# Minibinder interface with an Acidobacteriota CN hydrolase domain-containing protein

The target is a CN hydrolase domain-containing protein from unclassified Acidobacteriota.

Target sequence: MAKTGPDMQRVPEFNVGDLASPKAAMSVAISVVLRADEIPADSPDLIVFPEGISWDQIHFAAARHPHAAIVGGVDEGGRIRAALWHAGANRIDYRKIGTDGRTKGSGLLPQAWPVYEFDDRCVGVLLCMDIDFAVFSRAVVERIQSSQHPWKFLCVPANMGSYWFEGSNIGAHLAGMHVIVCNHTNFHQVRCASFVTNTTGSKIHIQENHEPIHVKLPAPV

Starting minibinder: MKYWLETFKREDGKRKTKNKQLTEEEYKELRKDMEENPDKYDDGQVLLPVEDEEDLKFLGDDND

This is the structural model for those sequences.
Amino acid sequence: MAKTGPDMQRVPEFNVGDLASPKAAMSVAISVVLRADEIPADSPDLIVFPEGISWDQIHFAAARHPHAAIVGGVDEGGRIRAALWHAGANRIDYRKIGTDGRTKGSGLLPQAWPVYEFDDRCVGVLLCMDIDFAVFSRAVVERIQSSQHPWKFLCVPANMGSYWFEGSNIGAHLAGMHVIVCNHTNFHQVRCASFVTNTTGSKIHIQENHEPIHVKLPAPV
Amino acid sequence: MKYWLETFKREDGKRKTKNKQLTEEEYKELRKDMEENPDKYDDGQVLLPVEDEEDLKFLGDDND
Repeated sequence: MAKTGPDMQRVPEFNVGDLASPKAAMSVAISVVLRADEIPADSPDLIVFPEGISWDQIHFAAARHPHAAIVGGVDEGGRIRAALWHAGANRIDYRKIGTDGRTKGSGLLPQAWPVYEFDDRCVGVLLCMDIDFAVFSRAVVERIQSSQHPWKFLCVPANMGSYWFEGSNIGAHLAGMHVIVCNHTNFHQVRCASFVTNTTGSKIHIQENHEPIHVKLPAPV
Repeated sequence: MKYWLETFKREDGKRKTKNKQLTEEEYKELRKDMEENPDKYDDGQVLLPVEDEEDLKFLGDDND
């Protein structure tokens, strides 16, 4: 199946939201963390790690928080693989495209857009500098924007300088979704800017150090 | 299917994007070379095998 059902109109939300499950859209708890031991015991719904973590961190988080969607950029020998771990598996197949001073990119598009729809939410992933590839980054954003799921998230595992995001290829095109950036500094303790936005693009939580973000977002209007 | 190479570069803090259409043979050769010689290529390149031409609307090269 190319997706949950080819051209099922992105699963009618009317059948889900109107008749049986009003509580499914009350809130979404998000943790933006550098390490799995920073995740609260009262499990969040969405966990976002930076670029450069290990599969061990993803698996430890998944074992402790089995209902959560877990996003990160996993370092596989200097190449980054995106994780969107949910319900026992990585739900996307996306290797970082761009090469930077720390990582070797593939230079190749993933075979499927790194966007995963489940329950009442749509989650897409862009790794670090890949936000600046015009076709790839905008196509991912458009897929998220076009989702019929009421919760829309773009997660950006990163290791880059503070505040670059506003000048990125996608920065002006994110209306209707929450953006979650988990930005890790290198060993030089440079300021790290991680943030969560509301659906109009305003940053509602910003961390310029390695402290985690724990936030509960209200249902979209 | 159509094949493109997108390149972006940062020059003096500015981001510039270029797009070059490729033949299928050029794409296959370049893909192989990128896989075998990753250090040869700049950090801002991506090969785009595009089935859906609507995705091409995002090509960012405005070398007008």

All structures and effects on binding described here come from computational prediction, not from measurement.

## Strands 2 and 3 and the neighbouring helices

Predicted binding of the target after the swaps R15K, Q45I and L59I deteriorates relative to the parent sequence, the best design so far. On binder strand 2, R15 forms a salt bridge with target D132 and packs against target N169. K15 keeps the hydrogen bonds to N169 and the D132 backbone, but loses that bridge and the N169 packing. Binder I45 and I59 make much the same contacts as before, while the salt bridge from binder D39 to target K104 disappears. The lost charge pairs may explain the decline, and the parent stays.

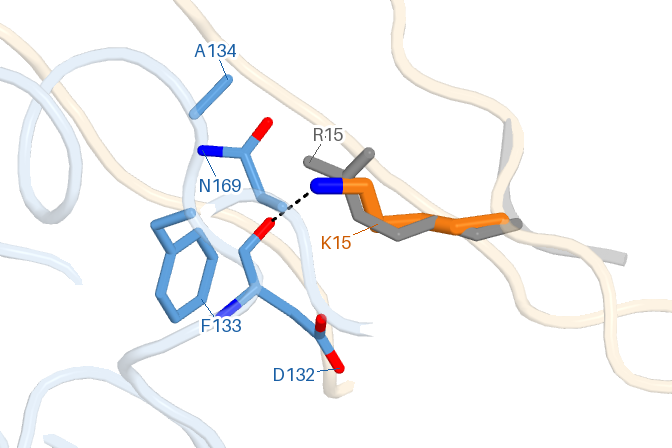
R15K near target D132 and N169, with the old side chain in gray, the new one in orange and target residues in blue. Throughout, dashed lines are the polar contacts of just the one model drawn; the text goes by what most predictions agree on, which may be fewer bonds.

For the R15E, Q45V and L47D variant, the interface is predicted to bind far worse. No reliable placement emerges, so the new contacts are unknown. E15 would set a negative charge against target D132. On strand 3, D47 would replace a leucine that rests on target L108 with a charged group. Either could be costly, and the effect of Q45V cannot be separated from theirs.

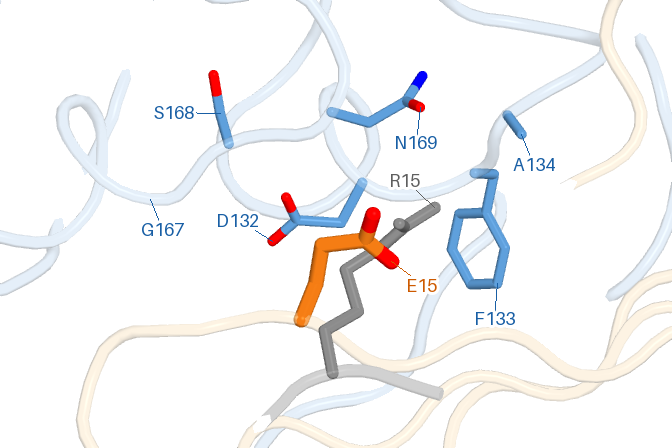
R15E with target D132, F133 and N169.

The likely effect of R15Y with E35Q is that binding gets much weaker. The bound arrangement is again uncertain. Tyrosine lacks the positive charge that pairs with target D132, whereas glutamine could in principle preserve the packing of helix 1 residue E35 on target L108. That makes position 15 the more plausible cause.

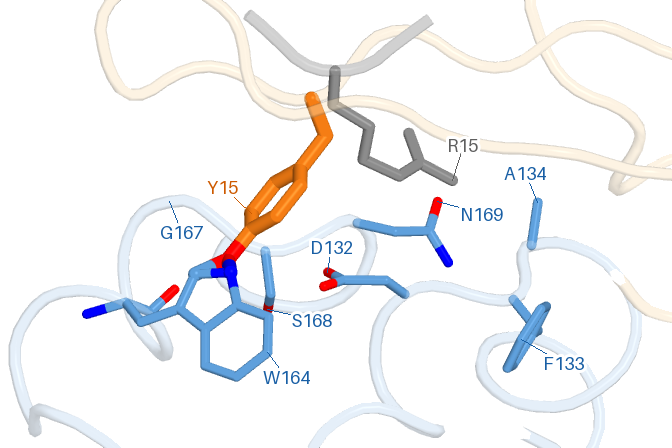
R15Y with target D132, W164 and N169.

Computed for P38Y with L47H: much weaker binding to the target, with no dependable model of the complex. In the parent, binder L47 makes a backbone-to-backbone hydrogen bond with target G107 and lays its side chain on L108. Polar histidine may suit that greasy neighbour poorly. Binder P38 only grazes target R79, but replacing a proline could also reshape its loop.

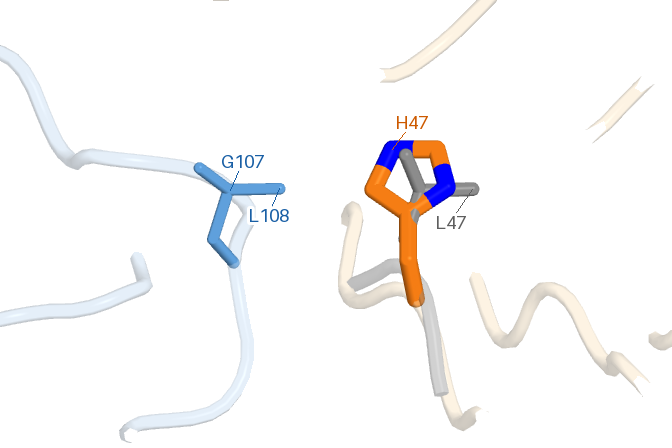
L47H with target G107 and L108.

Modelled binding after R15Q, E35K and F58I deteriorates sharply, and the binder's position cannot be established. Q15 gives up the charge facing target D132, and K35 reverses a charge beside target L108. On helix 2, I58 replaces an aromatic ring that lies against target V135, R138 and E142. With separate parts of the interface altered together, no single swap can be blamed.

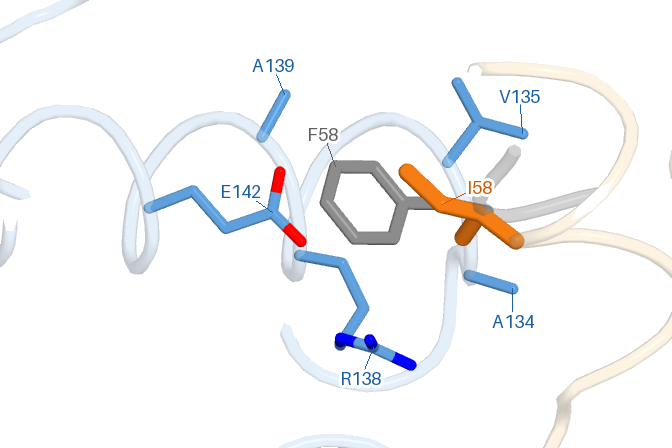
F58I with target V135, R138 and E142.

For the L47P and F58K variant, the interface is expected to bind far worse, and the modelling settles on no trustworthy arrangement. Proline has no backbone NH and fits poorly in strands, so it may disrupt the pairing with target G107. Lysine would bring a positive charge near target R138, where the parent supplies a hydrophobic ring.

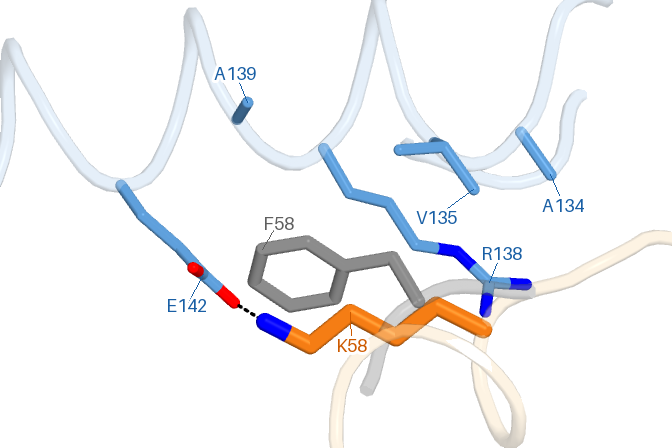
F58K with target V135, R138 and E142.

The likely effect of E35S, D39E and L47F is that binding gets weaker. Binder F47 keeps both the backbone bond to target G107 and the packing on L108, suggesting that this site can accommodate another hydrophobic residue. The short S35 no longer reaches L108, and E39 does not retain the salt bridge to target K104. Binder D55 also loses its bridge to target R143. These losses probably outweigh what is preserved, and the starting design remains the parent.

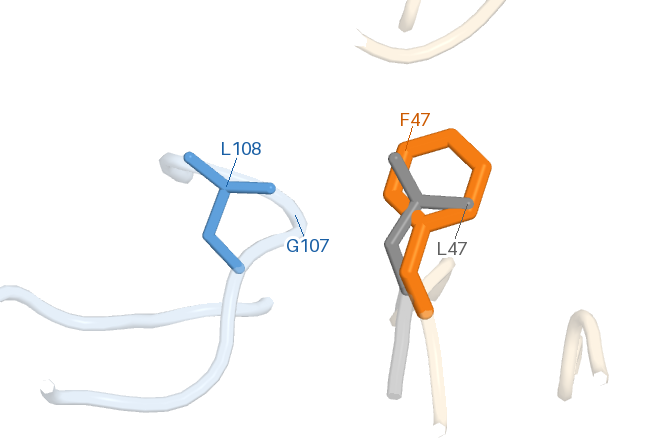
L47F with target G107 and L108.

## The loop before strand 3

Computed for M34L with D43G: tighter binding to the target. Binder D43 only brushes target T99, whereas G43 forms a backbone-to-backbone hydrogen bond with it. Glycine allows backbone angles that other residues disfavor, which may let the loop approach more closely. On helix 1, L34 stays peripheral, lightly touching target S106 as well as G107. Binder R15 loses its hydrogen bond to the D132 backbone. The new T99 bond is a plausible source of the gain, though neither swap is tested alone. Both enter the parent sequence.

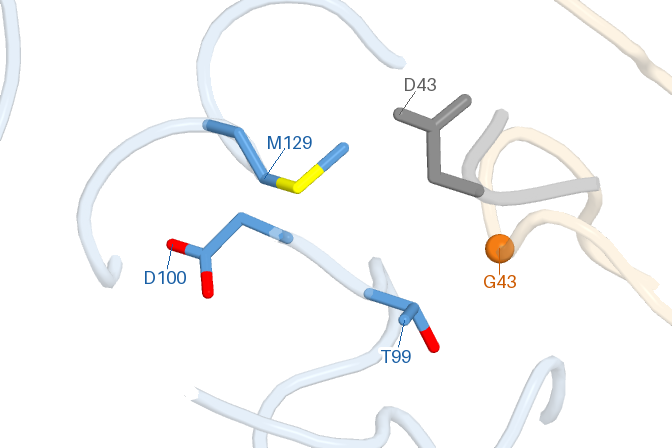
D43G with target T99, D100 and M129.

## Helix 2 and strands 1 and 2

Predicted binding after K57Y and F58L deteriorates. Binder K57 forms a salt bridge with target E142, which Y57 reduces to a hydrogen bond from an uncharged side chain. Binder F58 rests on target R138 in this parent, and L58 packs on both R138 and V135. Since packing survives, the lost charge pair is the more apparent explanation. The parent is unchanged.

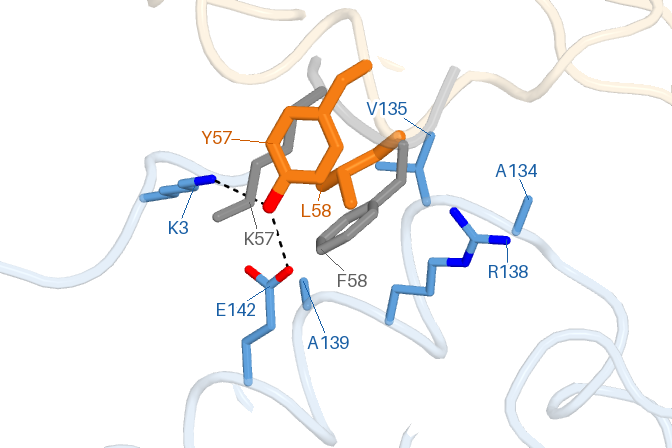
F58L and K57Y with target V135, R138 and E142.

For the F8L, V50I and G60D variant, the interface is predicted to bind better. On strand 1, the smaller L8 keeps the packing of F8 on target D132 and F133 but gives up M129. Binder I50 gains slight contact with target L109 and V135, and position 60 has no stable contact before or after. Meanwhile binder R15 trades its packing on target N169 for G167 and S168, and hydrogen-bonds to the W164 backbone. The benefit may be indirect, as the swapped residues' own contacts explain little. All three swaps are carried forward.

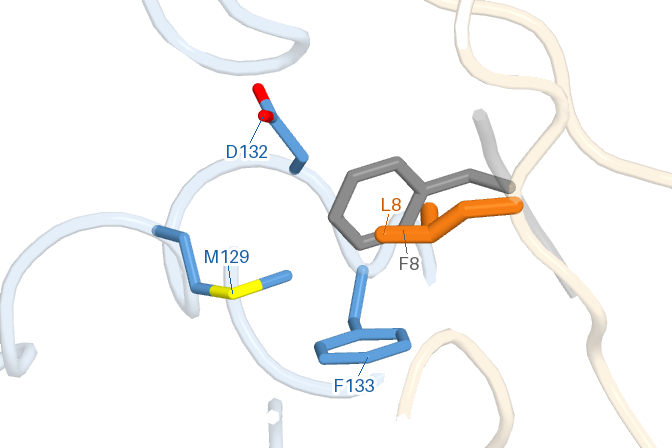
F8L with target M129, D132 and F133.

The likely effect of R15L, G43Q and F58R is that binding gets weaker. Binder L15 still packs on target D132, but loses the salt bridge and the contacts with W164, G167 and S168. Q43 loses the backbone bond to target T99. R58 gains a salt bridge with target E142 at the expense of the ring's packing on V135, R138, A139 and E142. The binder also shifts, bringing its P38 and D39 to target R79 and taking its E6 off its packing on A134. The new charge pairs apparently do not make up for these losses, and the parent stays.

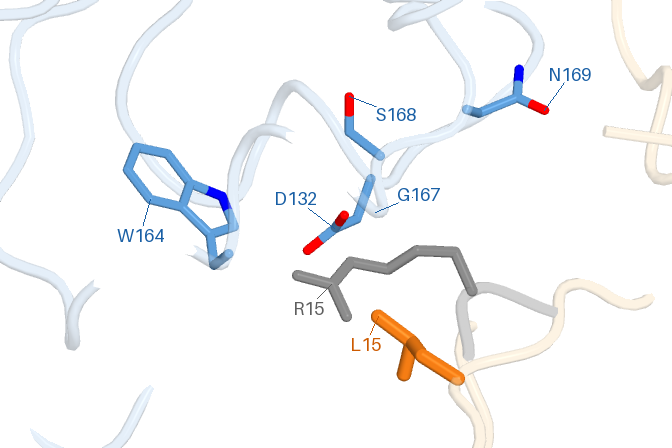
R15L with target D132, W164 and G167.

Computed for E6Q with R15V: much weaker binding to the target. On strand 1, E6 packs against target F133 and A134 and hydrogen-bonds to the backbone of A134 and V135. Q6 keeps only the bond to A134, perhaps because an amide is a poorer partner than a carboxylate for neighbouring backbone NH groups. V15 is left with only packing on target D132. Weakening these adjacent anchors together may account for the size of the drop.

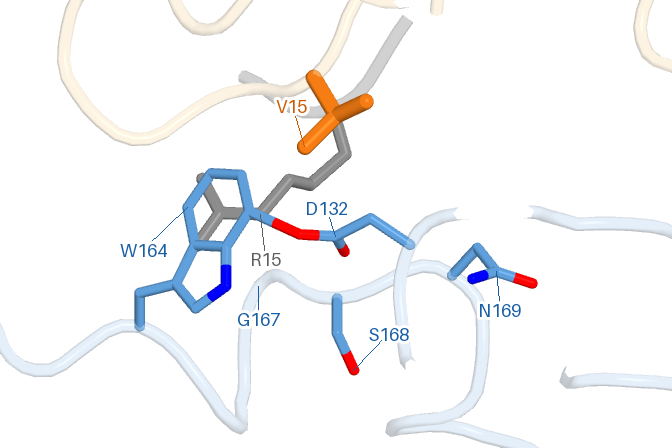
R15V with target D132, W164 and N169.

Modelled binding after R10A and D55L improves. On helix 2, D55 has a salt bridge with target R143 but also sits near the like charge of E142. L55 gives up the bridge, removes the repulsion and packs on target W113, a good partner for a hydrophobic side chain. Binder R10, which bridges to target D132 in the starting design, only skims M129 by this stage, so alanine probably costs little. Binder R15 now packs on M129 and leaves W164, G167 and S168. The change at 55 offers the clearest explanation, although it is not isolated. Both swaps join the parent sequence.

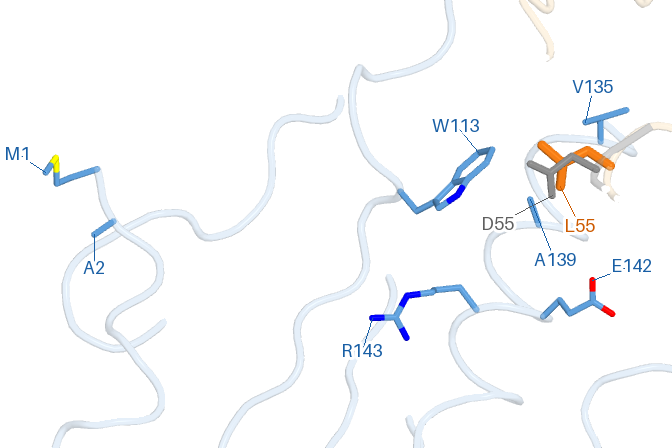
D55L with target W113, E142 and R143.

## The loops and the patch around target V135

For the P38G, Q45L and F58Y variant, the interface is expected to bind worse. In the parent, the backbones of binder P38 and Y41 hydrogen-bond to target K104. Both bonds vanish, possibly because glycine loosens a loop that proline held in shape. Binder L45, like Q45, lies only lightly against target I97, G107 and F133. Y58 keeps the packing on target V135 and R138 but loses E142. These swaps are not kept.

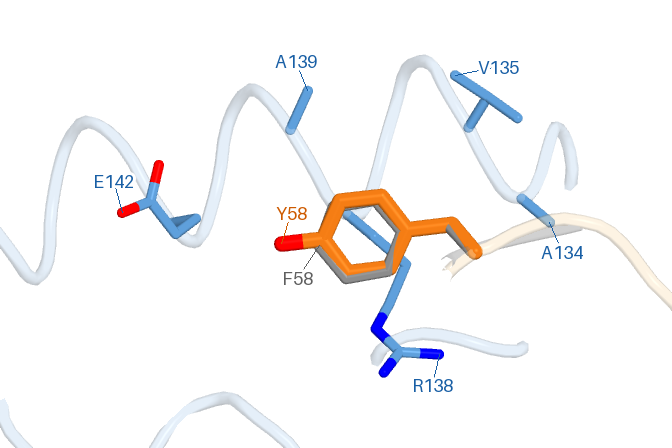
F58Y with target V135, R138 and E142.

The likely effect of T17S with L59A is that binding gets weaker. On strand 2, S17 packs on target A134, which T17 only grazes. However, the loop residue L59 covers target V135, and the small A59 makes only glancing contact there. Binder E6 moves its packing from A134 to V135, and binder K57 loses its salt bridge with target E142. Reduced hydrophobic cover and the broken bridge probably outweigh the gain at 17, so the parent stands.

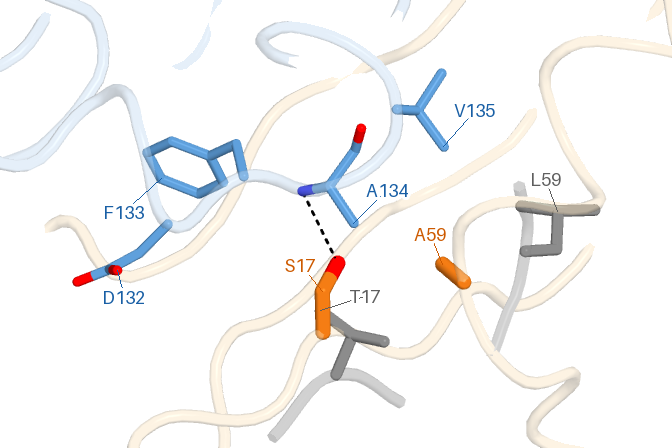
T17S and L59A with target D132, A134 and V135, with the old binder overlaid on the new pose.

## The whole interface

The best design carries F8L, R10A, M34L, D43G, V50I, D55L and G60D. It is predicted to bind far better than the starting design, and its interface is modelled with confidence.

Final minibinder: MKYWLETLKAEDGKRKTKNKQLTEEEYKELRKDLEENPDKYDGGQVLLPIEDEELLKFLDDDND

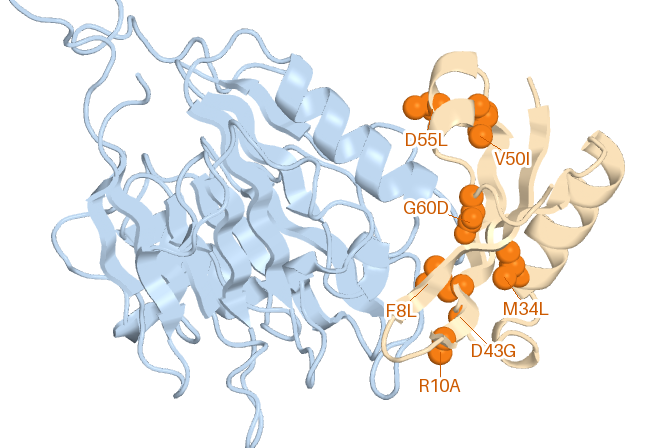
The final complex, with the target in pale blue, the binder in pale orange and side chains that differ from the start as orange spheres.

Every variant combines swaps, so preferences at single positions are inferences. Around target D132 to V135, the predictions favor arginine at binder position 15 for the salt bridge, glutamate at 6 for hydrogen bonds to the target backbone, and a hydrophobic residue such as leucine at 8. Every variant that replaces R15 fares worse, even with lysine.

Along strand 3, they favor hydrophobic side chains at 46 to 48 against target I97, L108, L109, F133 and V135, with the backbone of 47 paired to G107. Nearby, the long side chains of binder R31 and E35 rest on L108. In the loop, the favored residues are proline at 38, for backbone bonding to target K104, and glycine at 43, for backbone bonding to T99.

Around helix 2, the predictions favor leucine at 55 against target W113, lysine at 57 against E142, phenylalanine at 58 across V135 and R138, and leucine at 59 on V135. They disfavor polar residues or proline at 47, charged residues at 58, a small side chain at 59, and acidic side chains next to target D132 or E142.